Researcher: The target is the bacterial CysO-cysteine peptidase: MLTIRADLVEAMVAHARADHPDEACGVLAGPEGSDRPERYIPMVNAERSPTFYRFDSGEQLKVWRAMEDADEAPVVIYHSHTGTEAYPSRTDIALASEPDAHYVLISTRDPDEHEIRSYRIADGVVTEEPVTIVEQY

The starting minibinder is: RKPSRTFIVYAELLEFLYNQLKSGKGKPDTREILKEAFEYLKNYEKKYPEDMSEERKKILEEVEKFLQ

Predicted structure:
């Protein structure tokens, strides 16, 4: 179950709103095995697309290497949907390669409200989990 | 012991970037990024040869020739 600081949620939502109508993406790093992300890492969507995302390859190499060097893991992998609900697409499910991560989806389809949900994605199976938002850990 | 998360990502990006360059779709920096992934994987192979499948070894050899 994901426990997340409000400032990290605000950062992800702000990124999603800023990139709308293109999908935003990024990572929240934290200790291996933690459900409490600590570090916000916005990333470039290499697709620059309202319907798909893919991490910029150069950024992805650097970010994963830096997390490994710091004994961190991608606790959250997030991206936004700009015209659909906060649920992973078939492509998102097929490409998910971090079964221990919390996959967070943010829908910006409503200009006045955002929808944020969290999932586990393992072996093509999607399981929604609650999100607990806190001010501090 | 299982292969590191970084090994898996680098292996996947190596193949993706190599195919991008072969098909003429690469960006100006794609070759440089491919070389970074290649160097990581060669060093990983020296340390953990048992984590390299035969398919990944073949791709690594192809990329090595391509980069020379």
């Amino acid at each position: 179950m994901l426990t997340i600081r409000a400032d990290l949620v605000e950062a992800m939502v702000a990124h999603a709103r800023a990139d709308h109508p293109d999908e935003a993406c990024g990572v929240l790093a934290g200790p291996e095995g933690s459900d409490r992300p600590e570090r916000y890492i916005p990333m470039v969507n290499a697709e620059r697309s309202p319907t798909f995302y893919r991490f910029d390859s150069g950024e992805q190499l650097k970010v994963w290497r830096a997390m490994e060097d710091a004994d961190e893991a991608p606790v959250v992998i997030y991206h936004s949907h700009t015209g659909t609900e906060a649920y992973p697409s078939r492509t998102d499910i097929a490409l998910a390669s971090e079964p221990d991560a919390h996959y967070v989806l943010i829908s910006t389809r409503d200009p006045d409200e955002h929808e944020i949900r969290s999932y586990r994605i393992a072996d093509g199976v999607v399981t929604e989990e609650p999100v607990t938002i806190v001010e501090q850990y | 012991r299982k292969p590191s998360r970084t090994f898996i990502v680098y292996a996947e990006l190596l193949e993706f970037l190599y195919n991008q360059l072969k098909s003429g779709k690469g960006k100006p920096d794609t070759r440089e990024i491919l070389k970074e992934a290649f160097e990581y994987l060669k060093n990983y192979e020296k340390k953990y040869p048992e984590d390299m499948s035969e398919e990944r070894k073949k791709i690594l050899e192809e990329v090595e020739k391509f980069l020379q």

How does it sit?

Modeller: Its first helix lies against a target helix. Binder Val9, Tyr10, Leu13 and Leu17 cover target Ser57, Gln60, Leu61, Trp64 and Arg65, while Phe16 meets target Arg54. Binder Arg5 forms salt bridges with target Glu32 and Glu98, and Thr6 hydrogen-bonds to target Glu68. The second helix contributes Ile33, Glu36 and Tyr40. All structures and binding outcomes here come from computation, not experiment.

Researcher: What does E36N do? That glutamate rests against target Leu61.

Modeller: The mutant is predicted to bind better and becomes the baseline. Asn36 makes no steady contact, and binder Ile33 loses target Ser57 and Leu61. The benefit may come from removing a charge beside a hydrophobic side chain.

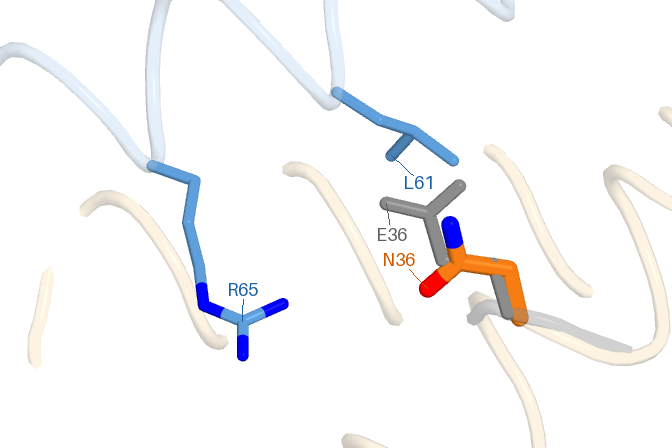
E36N beside target Leu61 and Arg65, with the old side chain gray, the new one orange and target residues blue. In every panel, a dashed line is a polar contact in that particular model; a bond that most other predictions lack is treated as absent in the text.

Researcher: And I33T, where the isoleucine now touches target Gly58?

Modeller: Predicted binding is about the same, so Ile33 stays. Threonine meets target Ser57 instead, and binder Lys27 gains a salt bridge with target Asp56, apparently without net benefit.

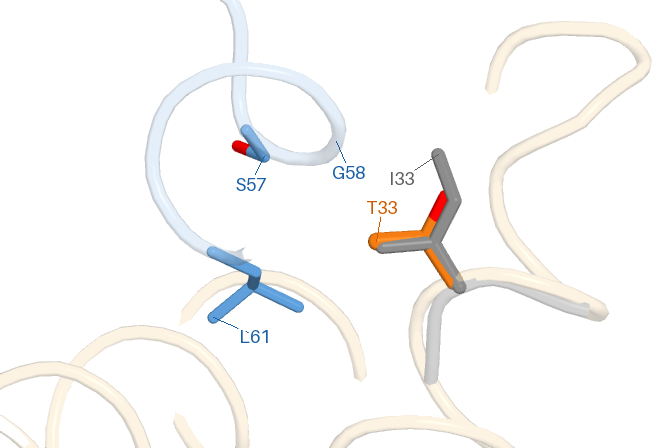
I33T with target Ser57, Gly58 and Leu61.

Researcher: Binder Tyr40 lies against target Arg65. What about Y40E?

Modeller: It is predicted to bind far worse. Glutamate keeps that contact and adds a salt bridge to the arginine, while binder Ile33 regains target Ser57. An exposed charge pair may be a poor substitute for a broad aromatic face.

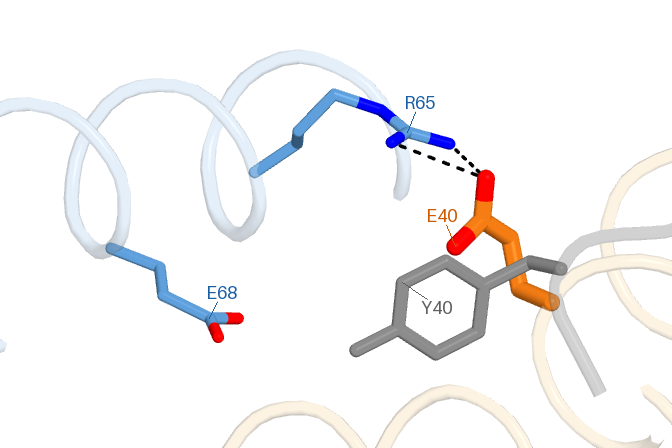
Y40E with target Arg65 and Glu68.

Researcher: F16E replaces the first-helix ring that meets target Arg54. How does it fare?

Modeller: Far worse binding is predicted. Glu16 forms a salt bridge with that arginine, but the ring probably offers more, covering the side chain without the cost of stripping water from a carboxylate.

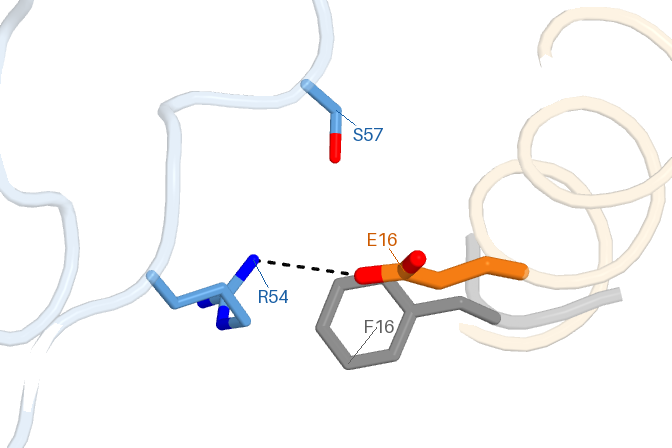
F16E with target Arg54 and Ser57.

Researcher: What if F16Y and I33T come together, at the contacts with target Arg54 and Gly58?

Modeller: Predicted binding hardly changes, and neither is kept. Tyr16 still lies against target Arg54, Thr33 meets target Ser57, and binder Lys27 again pairs with target Asp56. Since I33T alone is neutral, either ring seems acceptable at position 16.

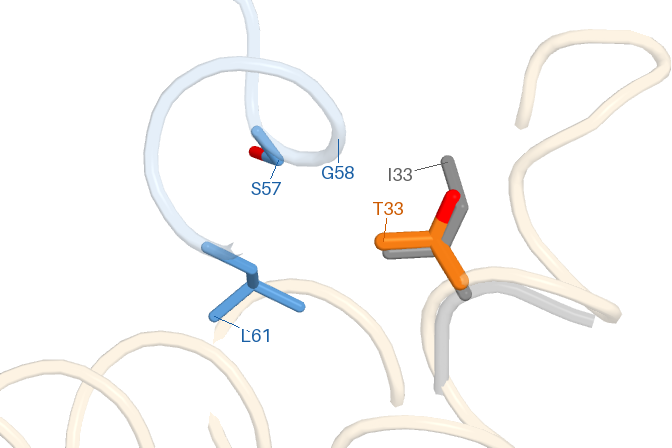
I33T near target Ser57, Gly58 and Leu61.

Researcher: And F16N, swapping the ring beside target Arg54 for a small amide?

Modeller: This mutant is predicted to bind far worse, with no reliable placement on the target. Taken with the glutamate and tyrosine results, that suggests the position needs a large, preferably aromatic surface.

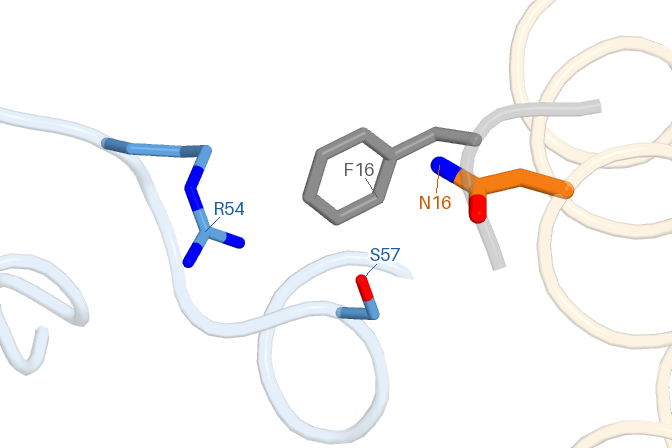
F16N with target Arg54 and Ser57.

Researcher: In the baseline, binder Leu13 sits among target Ser57, Gln60 and Leu61. What does L13Y give?

Modeller: Much worse predicted binding, and the complex has no dependable arrangement. Tyrosine is probably too bulky for this spot in the middle of the interface, where the helices come close.

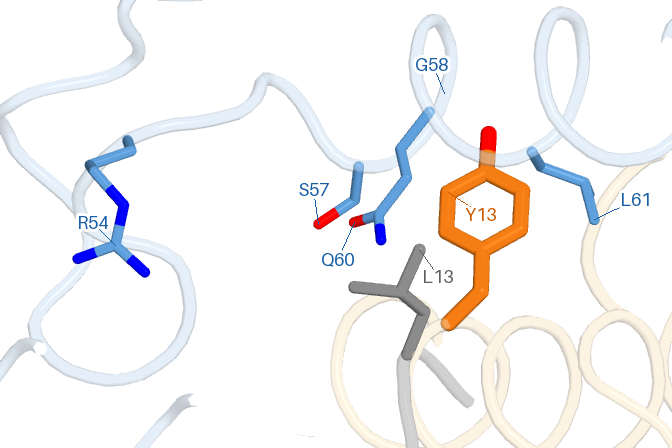
L13Y with target Arg54, Ser57, Gly58, Gln60 and Leu61.

Researcher: One turn away, binder Val9 touches target Gln60 and Trp64. How about V9Q?

Modeller: It is predicted to bind far worse. Glutamine keeps the tryptophan contact and hydrogen-bonds to target Gln60, Ser97 and Glu98, while binder Leu13 loses target Ser57. Those bonds may not repay the cost of burying a longer, polar side chain.

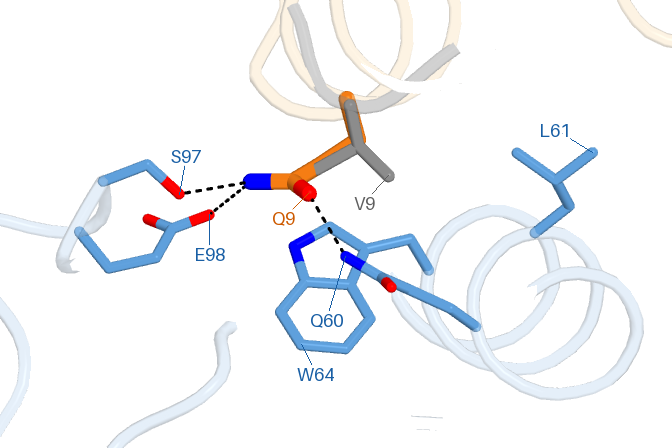
V9Q with target Gln60, Leu61, Trp64, Ser97 and Glu98.

Researcher: Consider R1S with Y10R. Binder Arg1 has no steady partner, while Tyr10 rests on target Leu61 and hydrogen-bonds to its backbone.

Modeller: The pair is predicted to bind far worse. The binder sits differently, with its Arg10 forming a salt bridge to target Glu10 and its Ser1 still free. Losing the tyrosine is the likelier cause, though neither replacement is isolated.

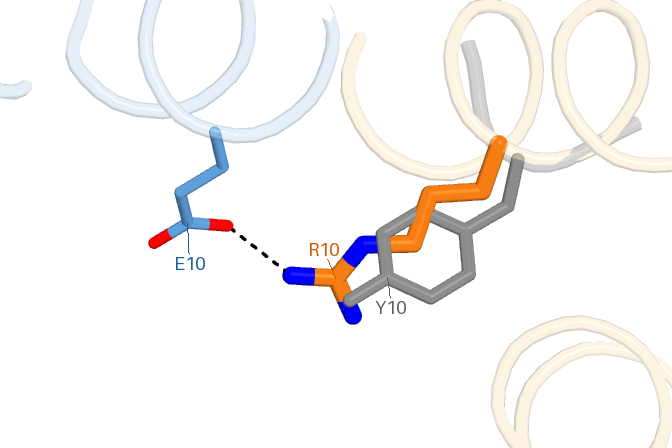
Y10R with target Glu10, the old binder laid onto the new pose.

Researcher: What about V9H with A37V? The valine meets target Gln60 and Trp64, and the second-helix alanine only grazes target Leu61.

Modeller: Binding is predicted to be far worse, and no convincing docked position emerges. Both side chains grow, so crowding at either site could be responsible.

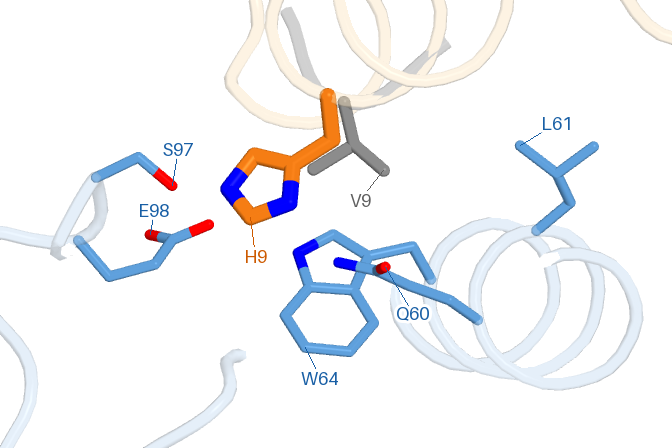
V9H laid onto the earlier design's pose, with target Gln60, Leu61, Trp64, Ser97 and Glu98.

Researcher: And Y10W alone, changing the ring that sits on target Leu61 and bonds to its backbone?

Modeller: That is predicted to bind far worse, with its placement uncertain. Tryptophan is larger and lacks the hydroxyl, so being aromatic is apparently not enough here.

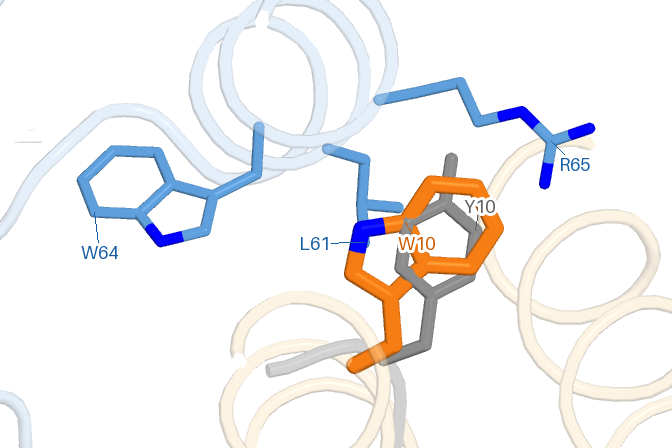
Y10W with target Leu61, Trp64 and Arg65.

Researcher: Binder Thr6 hydrogen-bonds to target Glu68 and the backbone of target Trp64, and Ile33 touches target Gly58. What happens with T6Y and I33Q?

Modeller: The mutant is predicted to bind far worse and cannot be placed with confidence. A large ring may not fit where threonine bonds at close range, but the glutamine could also contribute.

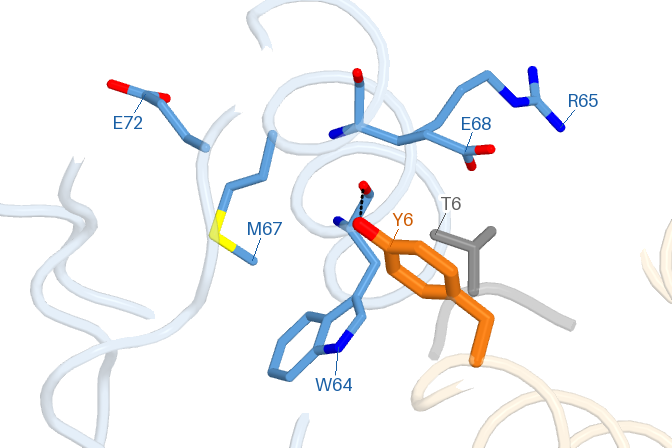
T6Y with target Trp64, Arg65, Met67, Glu68 and Glu72.

Researcher: How about L13I with E32S? The leucine contacts target Ser57, Gln60 and Leu61, while the binder's own Glu32 has no lasting contact.

Modeller: This one is predicted to bind better, and both replacements join E36N in the baseline. Ile13 keeps the same partners and Ser32 gains none. Binder Thr6 now touches target Arg65, while Tyr10 loses its backbone hydrogen bond. Isoleucine's branching may seat the helix differently, but the contacts do not settle which replacement helps.

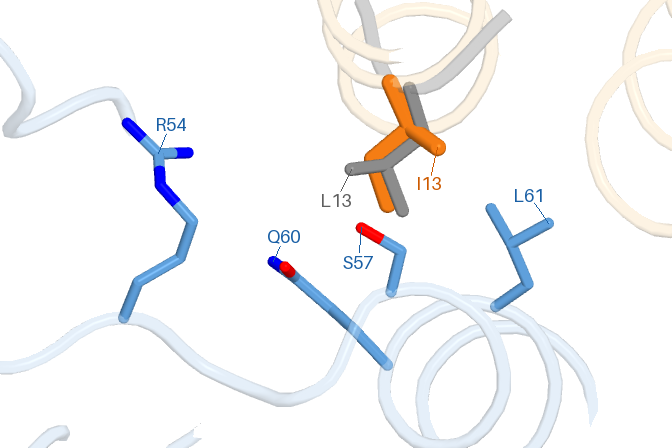
L13I with target Arg54, Ser57, Gln60 and Leu61.

Researcher: Binder Asn36 just brushes target Leu61. What does N36E, restoring the glutamate, do?

Modeller: It is predicted to bind worse, so Asn36 stays. Glutamate also hardly reaches the leucine, while binder Arg5 loses target Ala73 and Thr6 loses target Arg65. This supports the idea that a negative charge is unwelcome here.

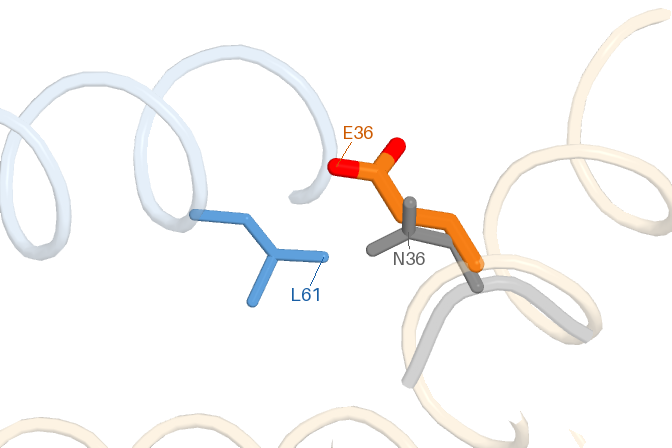
N36E with target Leu61.

Researcher: Binder Thr6 now lies against target Arg65 and Glu68, hydrogen-bonding to the latter, and Val9 still meets target Gln60 and Trp64. What comes of T6N with V9N?

Modeller: The mutant is predicted to bind far worse, and where it would sit is unclear. Asparagine at position 9 may suffer as glutamine does, putting an amide where a compact hydrocarbon meets the tryptophan. The replacement at position 6 could share the blame.

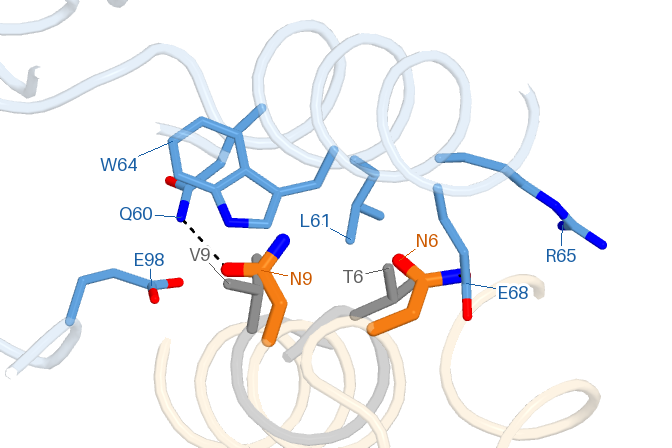
V9N and T6N with target Gln60, Leu61, Trp64, Arg65, Glu68 and Glu98.

Researcher: And S4R, in the loop before the first helix, where serine skims target Glu68?

Modeller: Predicted binding stays level, and the baseline stands. Arg4 finds no steady partner, which may explain it. Binder Pro3 meets target Glu68 and Tyr10 regains its bond to the backbone of target Leu61, without evident benefit.

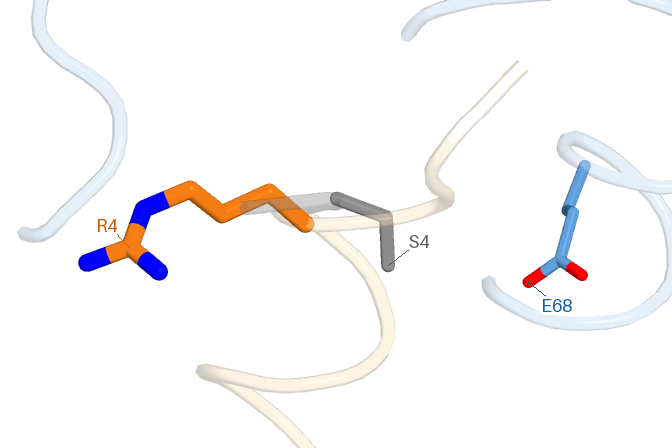
S4R with target Glu68.

Researcher: Suppose S4R, beside target Glu68, comes with G26A. That glycine lies in the loop between the binder's helices and has no regular contact with the target.

Modeller: Again the mutant is predicted to bind about as well, and neither replacement is kept. Neither new side chain holds on to the target. Binder Pro3 and Tyr10 gain the same contacts as with S4R alone, and Tyr40 adds a hydrogen bond to target Glu68. Both loop positions seem too peripheral for these replacements to matter.

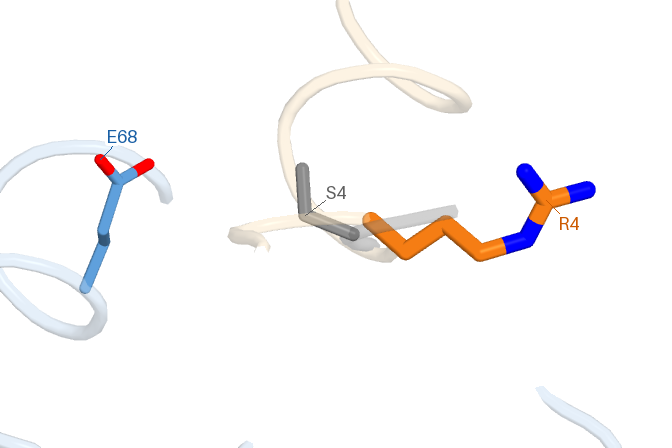
S4R, from the double mutant, with target Glu68.

Researcher: What about K2R with T6K? Binder Lys2, in the opening loop, scarcely reaches target Asp100, while Thr6 touches target Arg65 and bonds to target Glu68.

Modeller: Far worse binding is predicted, with no trustworthy arrangement of the complex. Lysine could in principle pair with the glutamate, but it may be too long for this site or be repelled by target Arg65. Position 6 never changes alone, so its role remains an inference.

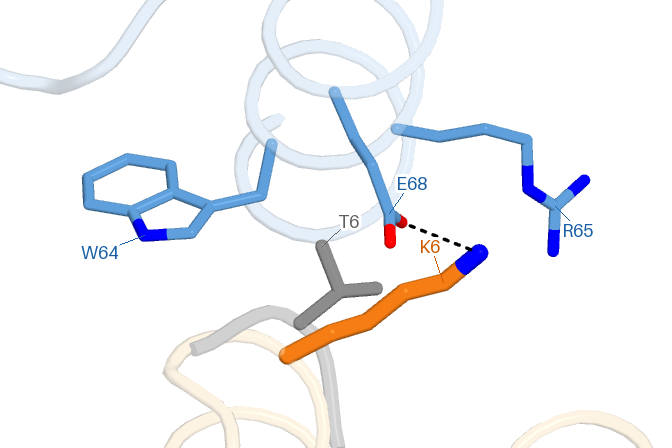
T6K with target Trp64, Arg65 and Glu68.

Researcher: How does Y10W fare with I33T? The tyrosine rests on target Leu61, and the isoleucine on target Gly58.

Modeller: This pair is predicted to bind far worse. Trp10 still lies on the leucine, but Thr33 only grazes target Ser57, Gly58 and Leu61. Binder Arg5 loses target Ala73, and Thr6 loses target Arg65. On the earlier baseline Y10W alone is harmful and I33T is neutral, so the tryptophan is the likely cause, perhaps because its bulk nudges the helix out of place.

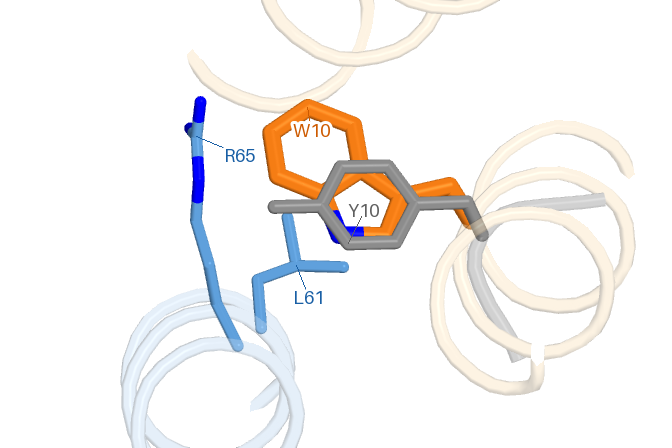
Y10W with target Leu61 and Arg65.

Researcher: Which design comes out best?

Modeller: The baseline carrying L13I, E32S and E36N. It is predicted to bind far better than the starting design, with a confidently modelled interface. Its sequence is: RKPSRTFIVYAEILEFLYNQLKSGKGKPDTRSILKNAFEYLKNYEKKYPEDMSEERKKILEEVEKFLQ

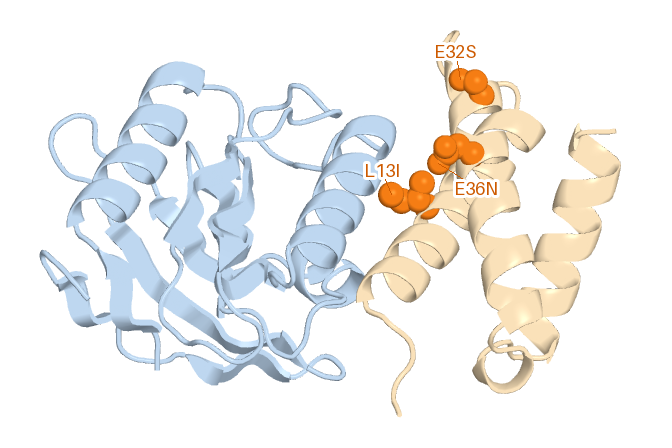
The whole final complex, with the target pale blue, the binder pale orange and the side chains that differ from the start as orange spheres.

Researcher: So what does this target want from a binder?

Modeller: The predictions favor a helix that fits closely along target Ser57 to Glu68. At its center they favor compact hydrophobic side chains, binder Val9 against target Trp64 and Ile13 against target Leu61, with Tyr10 alongside. Near its start, the short Thr6 bonds to target Glu68, and Arg5 bridges target Glu32 and Glu98, though no mutant tests that arginine. Target Arg54 and Arg65 appear best met by aromatic rings: phenylalanine or tyrosine at binder position 16, and tyrosine at 40. Position 36 does better with neutral asparagine than with glutamate.

The predictions argue against bulkier rings at positions 10 and 13, polar side chains at 9, and probably larger ones at 6. They also argue against trading an aromatic or hydrophobic contact for a salt bridge or extra hydrogen bonds, since at positions 9, 16 and 40 that exchange is predicted to make binding far worse.